Biochemist: The target is an LpdD-like chaperone-like domain-containing protein from a Schekmanbacteria bacterium: MKISSGKGRTKVTIEARILGNDLLISLYGGTKPHIGAVALSVTRRSLKNRKKKSASTSILTLTGHKDDLIAKSVAEKVSTELGRNVVVAAGVHIEKAKDEEILKIIEESEKCADKIIRRFTSMK

The starting binder is a nanobody, numbered sequentially along its chain: QVQLQESGGGLVQAGGSLRLSCAASGSISSIYQMGWYRQAPGKQRELVAVIPYGTPLYADSVKGRFTISRDNAKNTVYLQMDSLRPEDTAVYYCNARTYGGFTEDYWGQGTQVTVSS

Folding the sequences together gives this model.
Amino acid sequence: MKISSGKGRTKVTIEARILGNDLLISLYGGTKPHIGAVALSVTRRSLKNRKKKSASTSILTLTGHKDDLIAKSVAEKVSTELGRNVVVAAGVHIEKAKDEEILKIIEESEKCADKIIRRFTSMK
Amino acid sequence: QVQLQESGGGLVQAGGSLRLSCAASGSISSIYQMGWYRQAPGKQRELVAVIPYGTPLYADSVKGRFTISRDNAKNTVYLQMDSLRPEDTAVYYCNARTYGGFTEDYWGQGTQVTVSS
């Protein structure tokens, strides 16, 4: 499954592969796809009674804080909302990125996560 | 839902300083980003500063003059505005973004900042 959000230099693409009950996700954009960070989110919901859904996230950072922030956010959101374990490999590189472009990438990454969640929720 | 309460706006001379505050209340556990946008008369609302996951990001026009910070214990975001210029005159809006379910934006009522020359 491949979904994109945004245009131009701040376009973000998300790909999701189902591994049994778990999700393997790649998130990328900019001039060259790469892996800047990897996040693993493990659902903590043991009982579906009154307890809140949550996820515990581990992060491996290869480059810059931007990719680890994106990887963490997307992994936590998708894992929490779908109740599945999720791995996100994230890498967006924009040469000489302005802070506004970094913010836009974060926004488009969150929209990609929302689109993935909607897609999997509709597959009941 | 999330409610945002802003304070700290006002009139100041060019070169002066102001500090804005915004406290979040309600369903705050899913807030991943807080920050400030501004809108001058006849212009579109534009980014000033945001602090996703504690990492500050700034518009180029304010970088080096404005500092955003967040007190997580109080769920409050601050904008320290130094070296103010007449072009900083605008209504400043607090913003919060959440990730529970789908991404949603919440906005404060706005606070006027006026910088006289």

Where does it sit?

Structural biologist: On a helical face, where the target's hydrophobic L69, I102, L103 and I106 lie among charged residues such as K77, D99, E107, E110 and D114. All structures and binding effects here are computed rather than measured. Each round is compared with the template, the best design so far.

Biochemist: What does Y53F/F102A do, in CDR2 and CDR3?

Structural biologist: It is predicted to impair binding, and no reliable pose emerges. In the template, the binder's Y53 packs against the target's L69 and S73 and hydrogen-bonds to S73, while its F102 rests on D114 and R118. A hydroxyl and a ring disappear together, so either could be responsible.

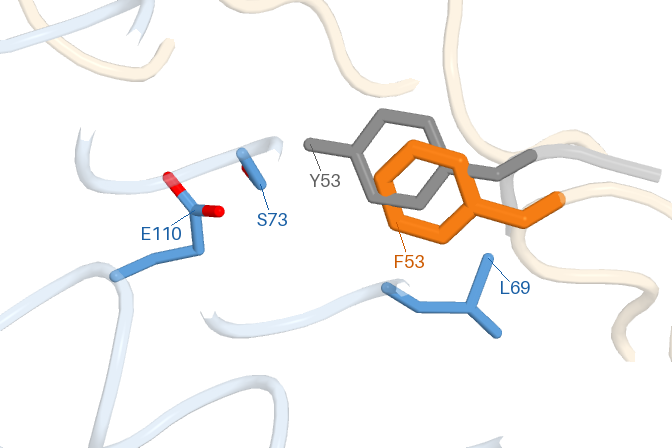
Y53F beside target L69, S73 and E110, with the old side chain gray, the new one orange and target residues blue. Throughout, dashed lines are the polar contacts of just the one model drawn; the discussion ignores those that don't recur across predictions.

Biochemist: And Y53K alone?

Structural biologist: It is inferior by the score, with an uncertain pose. A flexible, charged lysine is probably a poor substitute for a ring that covers the target's L69 and carries a hydroxyl toward S73.

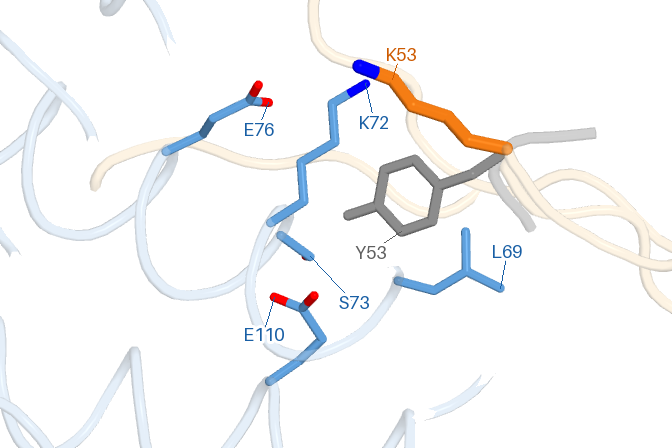
Y53K laid onto the template's pose, near target L69, S73 and E110.

Biochemist: What about V50I/G100N, in CDR2 and CDR3?

Structural biologist: The pair is predicted to destabilize the complex. The binder's V50 packs against target L103, and its G100 grazes E81. Both positions grow, so crowding is possible, but there is no dependable pose to show it.

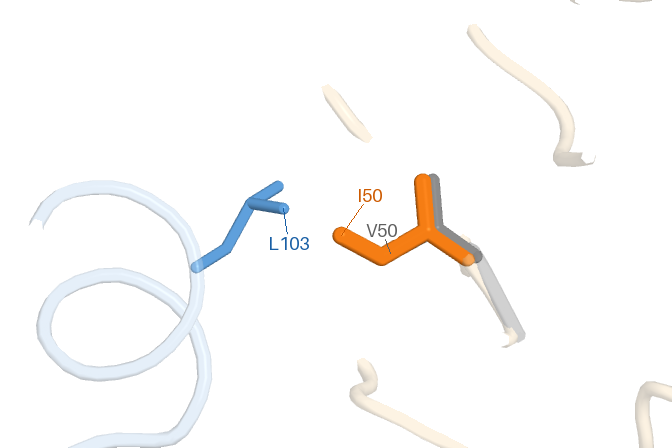
V50I laid onto the template's pose, beside target L103.

Biochemist: And G100Y by itself?

Structural biologist: That is predicted to be deleterious, leaving the placement unresolved. Since the glycine only brushes the target's E81, its value may lie in its small size or in the backbone shapes it allows CDR3.

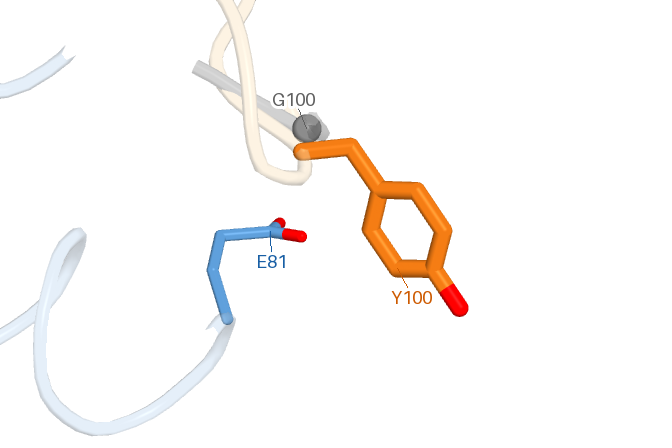
G100Y laid onto the template's pose, near target E81.

Biochemist: Next door, Y99L?

Structural biologist: The variant is predicted to bind more weakly and has no trustworthy pose. The binder's Y99 lies against target K77. Aromatic rings pack well along lysine side chains, and leucine may not reproduce that fit.

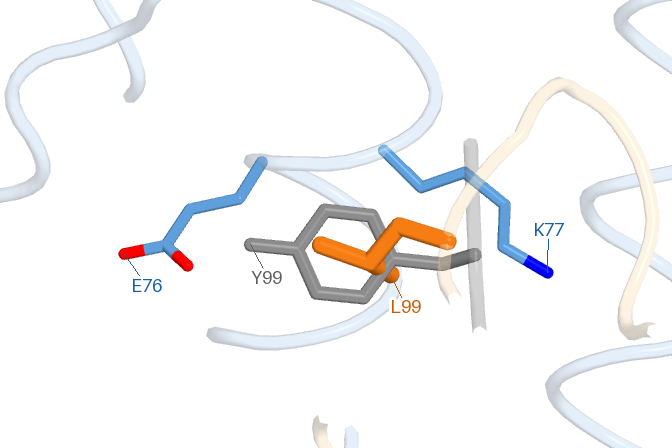
Y99L laid onto the template's pose, near target E76 and K77.

Biochemist: How does F102E fare?

Structural biologist: It is inferior by the score, again without a clear pose. Glutamate could pair with the target's R118, but it gives up the ring's packing and brings negative charge near D114, which may cost more.

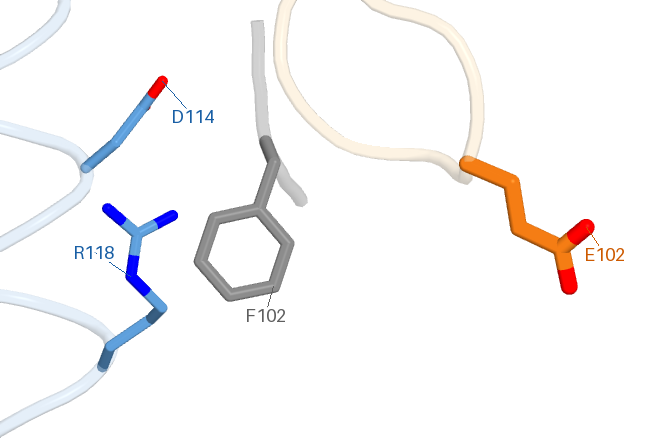
F102E laid onto the template's pose, near target D114 and R118.

Biochemist: What of L57H/F102Y?

Structural biologist: Together they are predicted to impair binding, and the pose is uncertain. CDR2's L57 nestles against the target's D99, I102 and L103, a largely hydrophobic spot that may disfavor polar histidine. This round cannot separate that from the hydroxyl added at binder position 102.

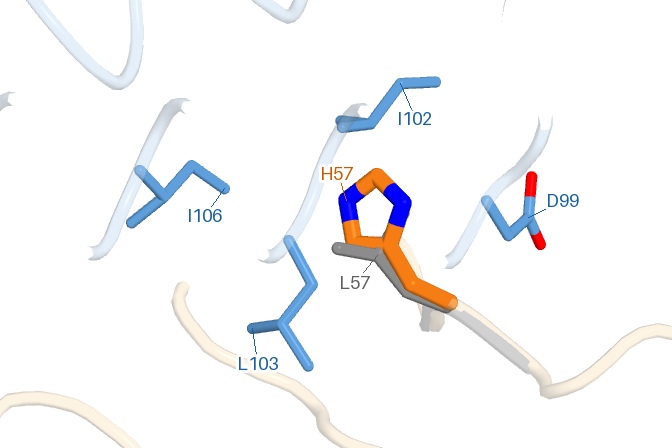
L57H laid onto the template's pose, among target D99, I102, L103 and I106.

Biochemist: Also in CDR2, T55L?

Structural biologist: It is predicted to improve binding and becomes the template. Threonine packs against the target's L69, whereas leucine only grazes I102. A nonpolar side chain plausibly suits those neighbors, though the contacts alone don't explain the gain.

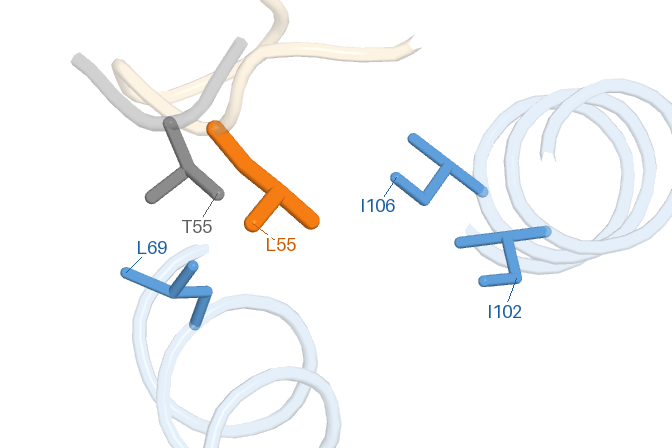
T55L near target L69, I102 and I106.

Biochemist: Back in CDR3, G101R?

Structural biologist: That is predicted to be neutral, so the template stays. Glycine brushes the target's D114, while arginine hydrogen-bonds to E81 through its backbone, a contact that needs no positive charge.

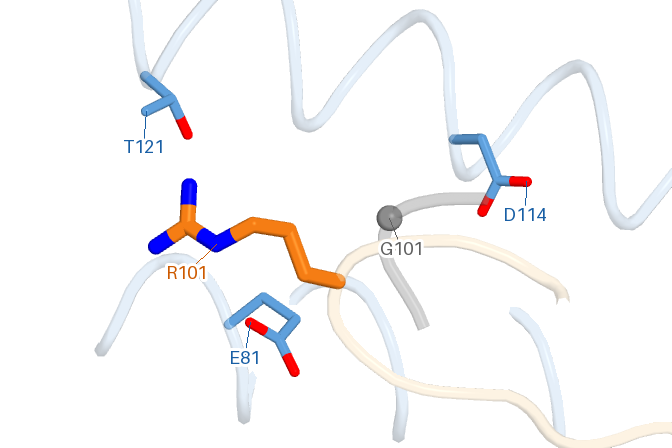
G101R near target E81, D114 and T121.

Biochemist: What happens with Y53A/Y99F?

Structural biologist: It is predicted to bind far more weakly, with no reliable pose. In this template, the binder's Y53 packs against target L69, S73 and I106 and hydrogen-bonds to S73 and E110. Alanine can supply little of that, although Y99, which rests on target K77, loses its hydroxyl too and may contribute.

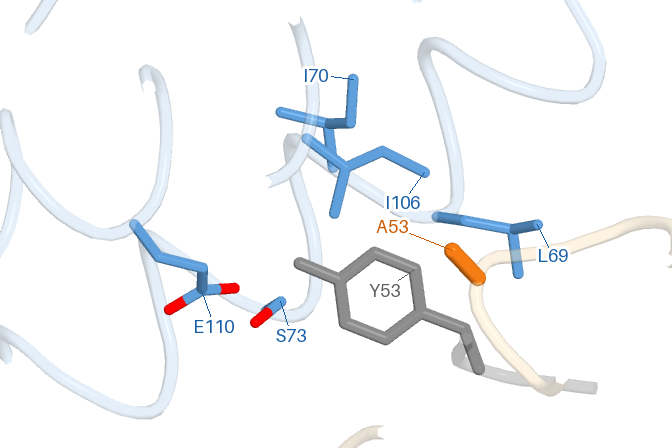
Y53A laid onto the template's pose, near target L69, S73, I106 and E110.

Biochemist: And T103I, further along CDR3?

Structural biologist: It is predicted to destabilize the complex greatly. Threonine lightly touches the target's D114; isoleucine instead skims E107, E110 and K111. The binder's Y32 also loses its packing on E110, and Y53 on L69. A larger, nonpolar group among these charges may shift the whole binder.

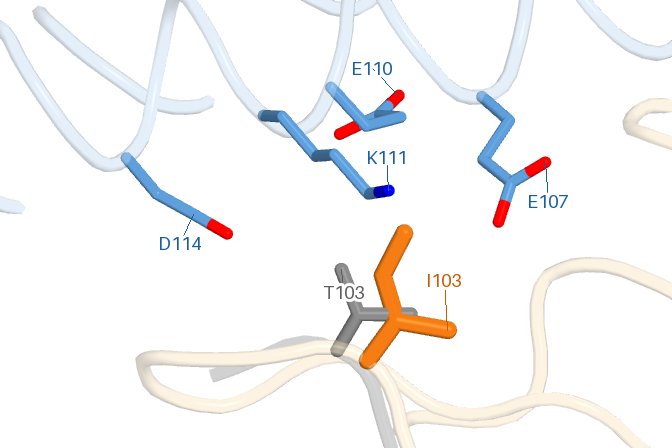
T103I near target E107, E110, K111 and D114.

Biochemist: What does F102Y do alone?

Structural biologist: It is about level by the score and is not kept. Phenylalanine grazes the target's D114 here, while tyrosine packs against R118. Either ring seems acceptable, which points toward L57H in the earlier pair, although the template has since changed.

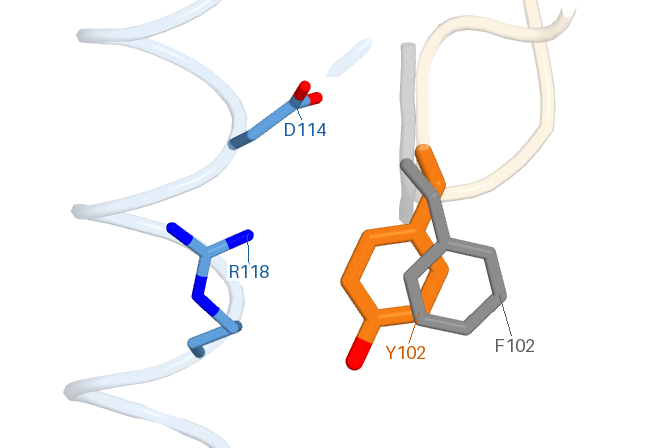
F102Y beside target D114 and R118.

Biochemist: And G101N?

Structural biologist: Predicted binding is essentially unchanged, as is the template. Where glycine brushes target D114, asparagine brushes E81, D114, I117 and R118. Such glancing contacts apparently add little.

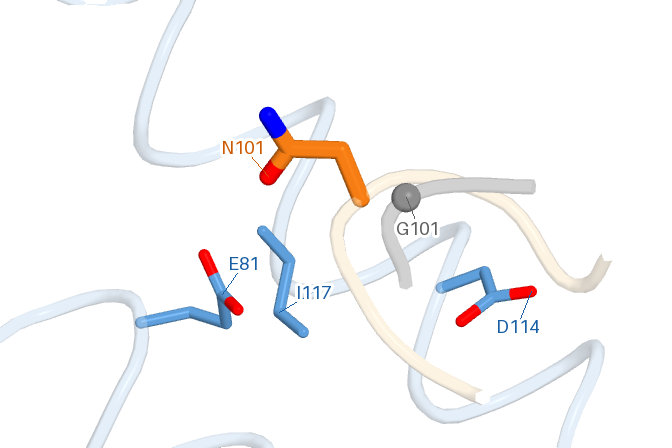
G101N near target E81, D114 and I117.

Biochemist: How about Y32T/P52V, in CDR1 and CDR2?

Structural biologist: The pair is predicted to be beneficial and becomes the template. The binder's Y32 packs against target E110, whereas threonine makes no lasting contact. Valine keeps proline's packing on target I106, which the binder's Y53 now leaves. Valine may let CDR2 settle differently, but the contacts don't account for the gain, and neither mutation can be credited alone.

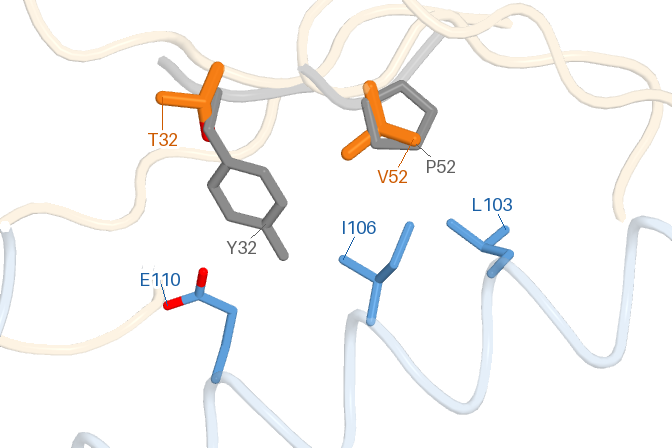
P52V and Y32T near target L103, I106 and E110.

Biochemist: Then L57F/G101E?

Structural biologist: This is predicted to impair binding, so it is dropped. Phenylalanine keeps leucine's contacts with target D99, I102 and L103 and adds I106, while the binder's V52 gains target L103. However, position 101 switches its backbone hydrogen bond from target E81 to R118, and the binder's T103 loses its bond to K77. Disturbing CDR3 may outweigh the extra packing, though either mutation could be the cause.

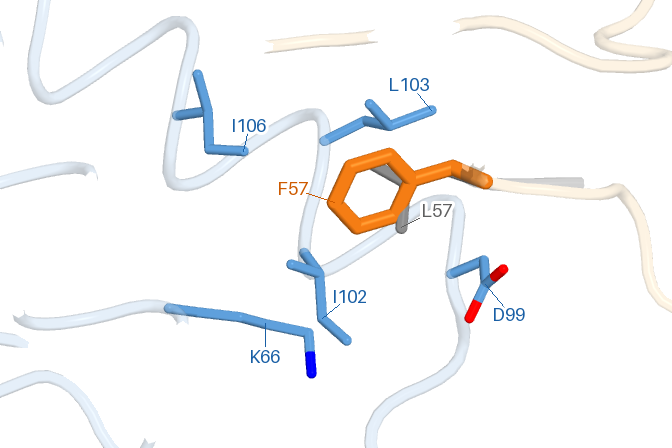
L57F among target D99, I102, L103 and I106.

Biochemist: What about D105E, near the end of CDR3?

Structural biologist: It is superior by the score and is carried forward. Neither acid makes steady contact with the target, but the binder's Q33 gains a hydrogen bond to target E107. The effect is presumably indirect, perhaps through how the loops settle.

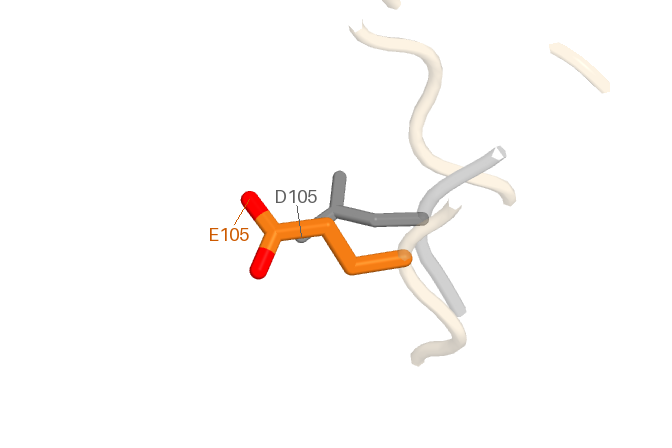
D105E, with no target residue close enough to be drawn.

Biochemist: And G100E/T103I?

Structural biologist: It is predicted to be strongly deleterious and is discarded. Glutamate loses glycine's slight touch on target E81. The binder's T103 hydrogen-bonds to K77 and D114, whereas isoleucine merely grazes E110. The binder's Q33 also loses its bond to E107, and F102 its packing on D114 and I117. T103I alone causes a large predicted loss on an earlier template, so it may explain much of this.

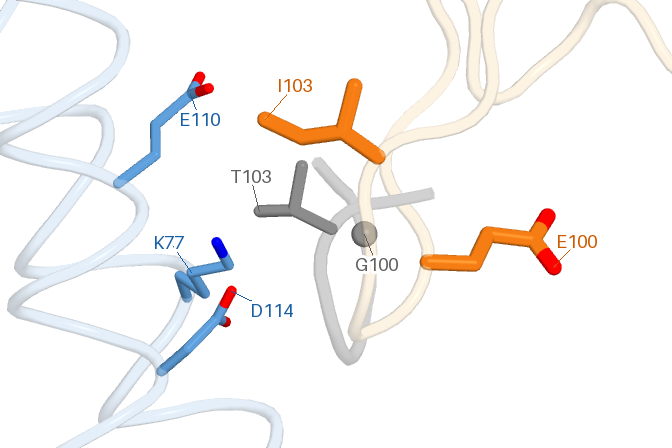
T103I and G100E near target K77, E110 and D114.

Biochemist: Which design comes out best?

Structural biologist: The one carrying Y32T/P52V/T55L/D105E. It is far superior to the start by the score, although its predicted interface is only moderately confident.

Its sequence is: QVQLQESGGGLVQAGGSLRLSCAASGSISSITQMGWYRQAPGKQRELVAVIVYGLPLYADSVKGRFTISRDNAKNTVYLQMDSLRPEDTAVYYCNARTYGGFTEEYWGQGTQVTVSS

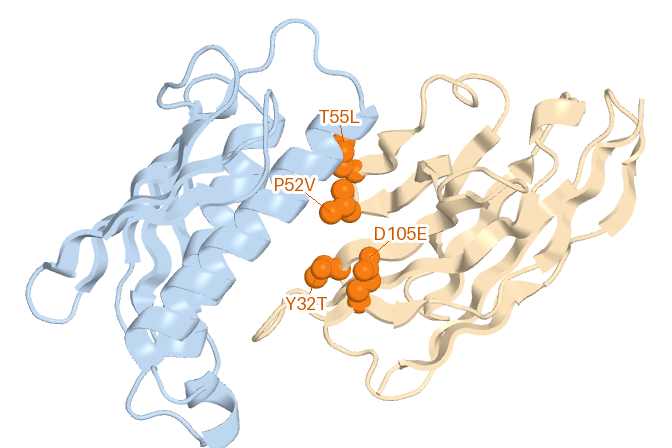
The final complex, with the target pale blue, the binder pale orange and side chains that differ from the start as orange spheres.

Biochemist: So what does this target want from a binder?

Structural biologist: The predictions favor nonpolar cover for its hydrophobic patch. The binder's L47, V50 and L57 meet target L103, with L57 also on I102; V52 meets I106, and Y53 and L55 meet L69.

Around that patch, they favor polar partners. The binder's D60 and K63 form salt bridges with target K98 and D99, R97 and Q33 engage E107, and Y53 hydrogen-bonds to E110. In CDR3, the small, polar T103 bonds to target K77 and D114, Y99 packs on E110, and an aromatic ring at 102 suits the surface around R118. Binder position 101, which bonds through its backbone, tolerates arginine or asparagine without predicted gain.

The changes to avoid, by these predictions, are replacing the binder's Y53, enlarging G100, and putting leucine at 99, glutamate at 102 or, especially, isoleucine at 103.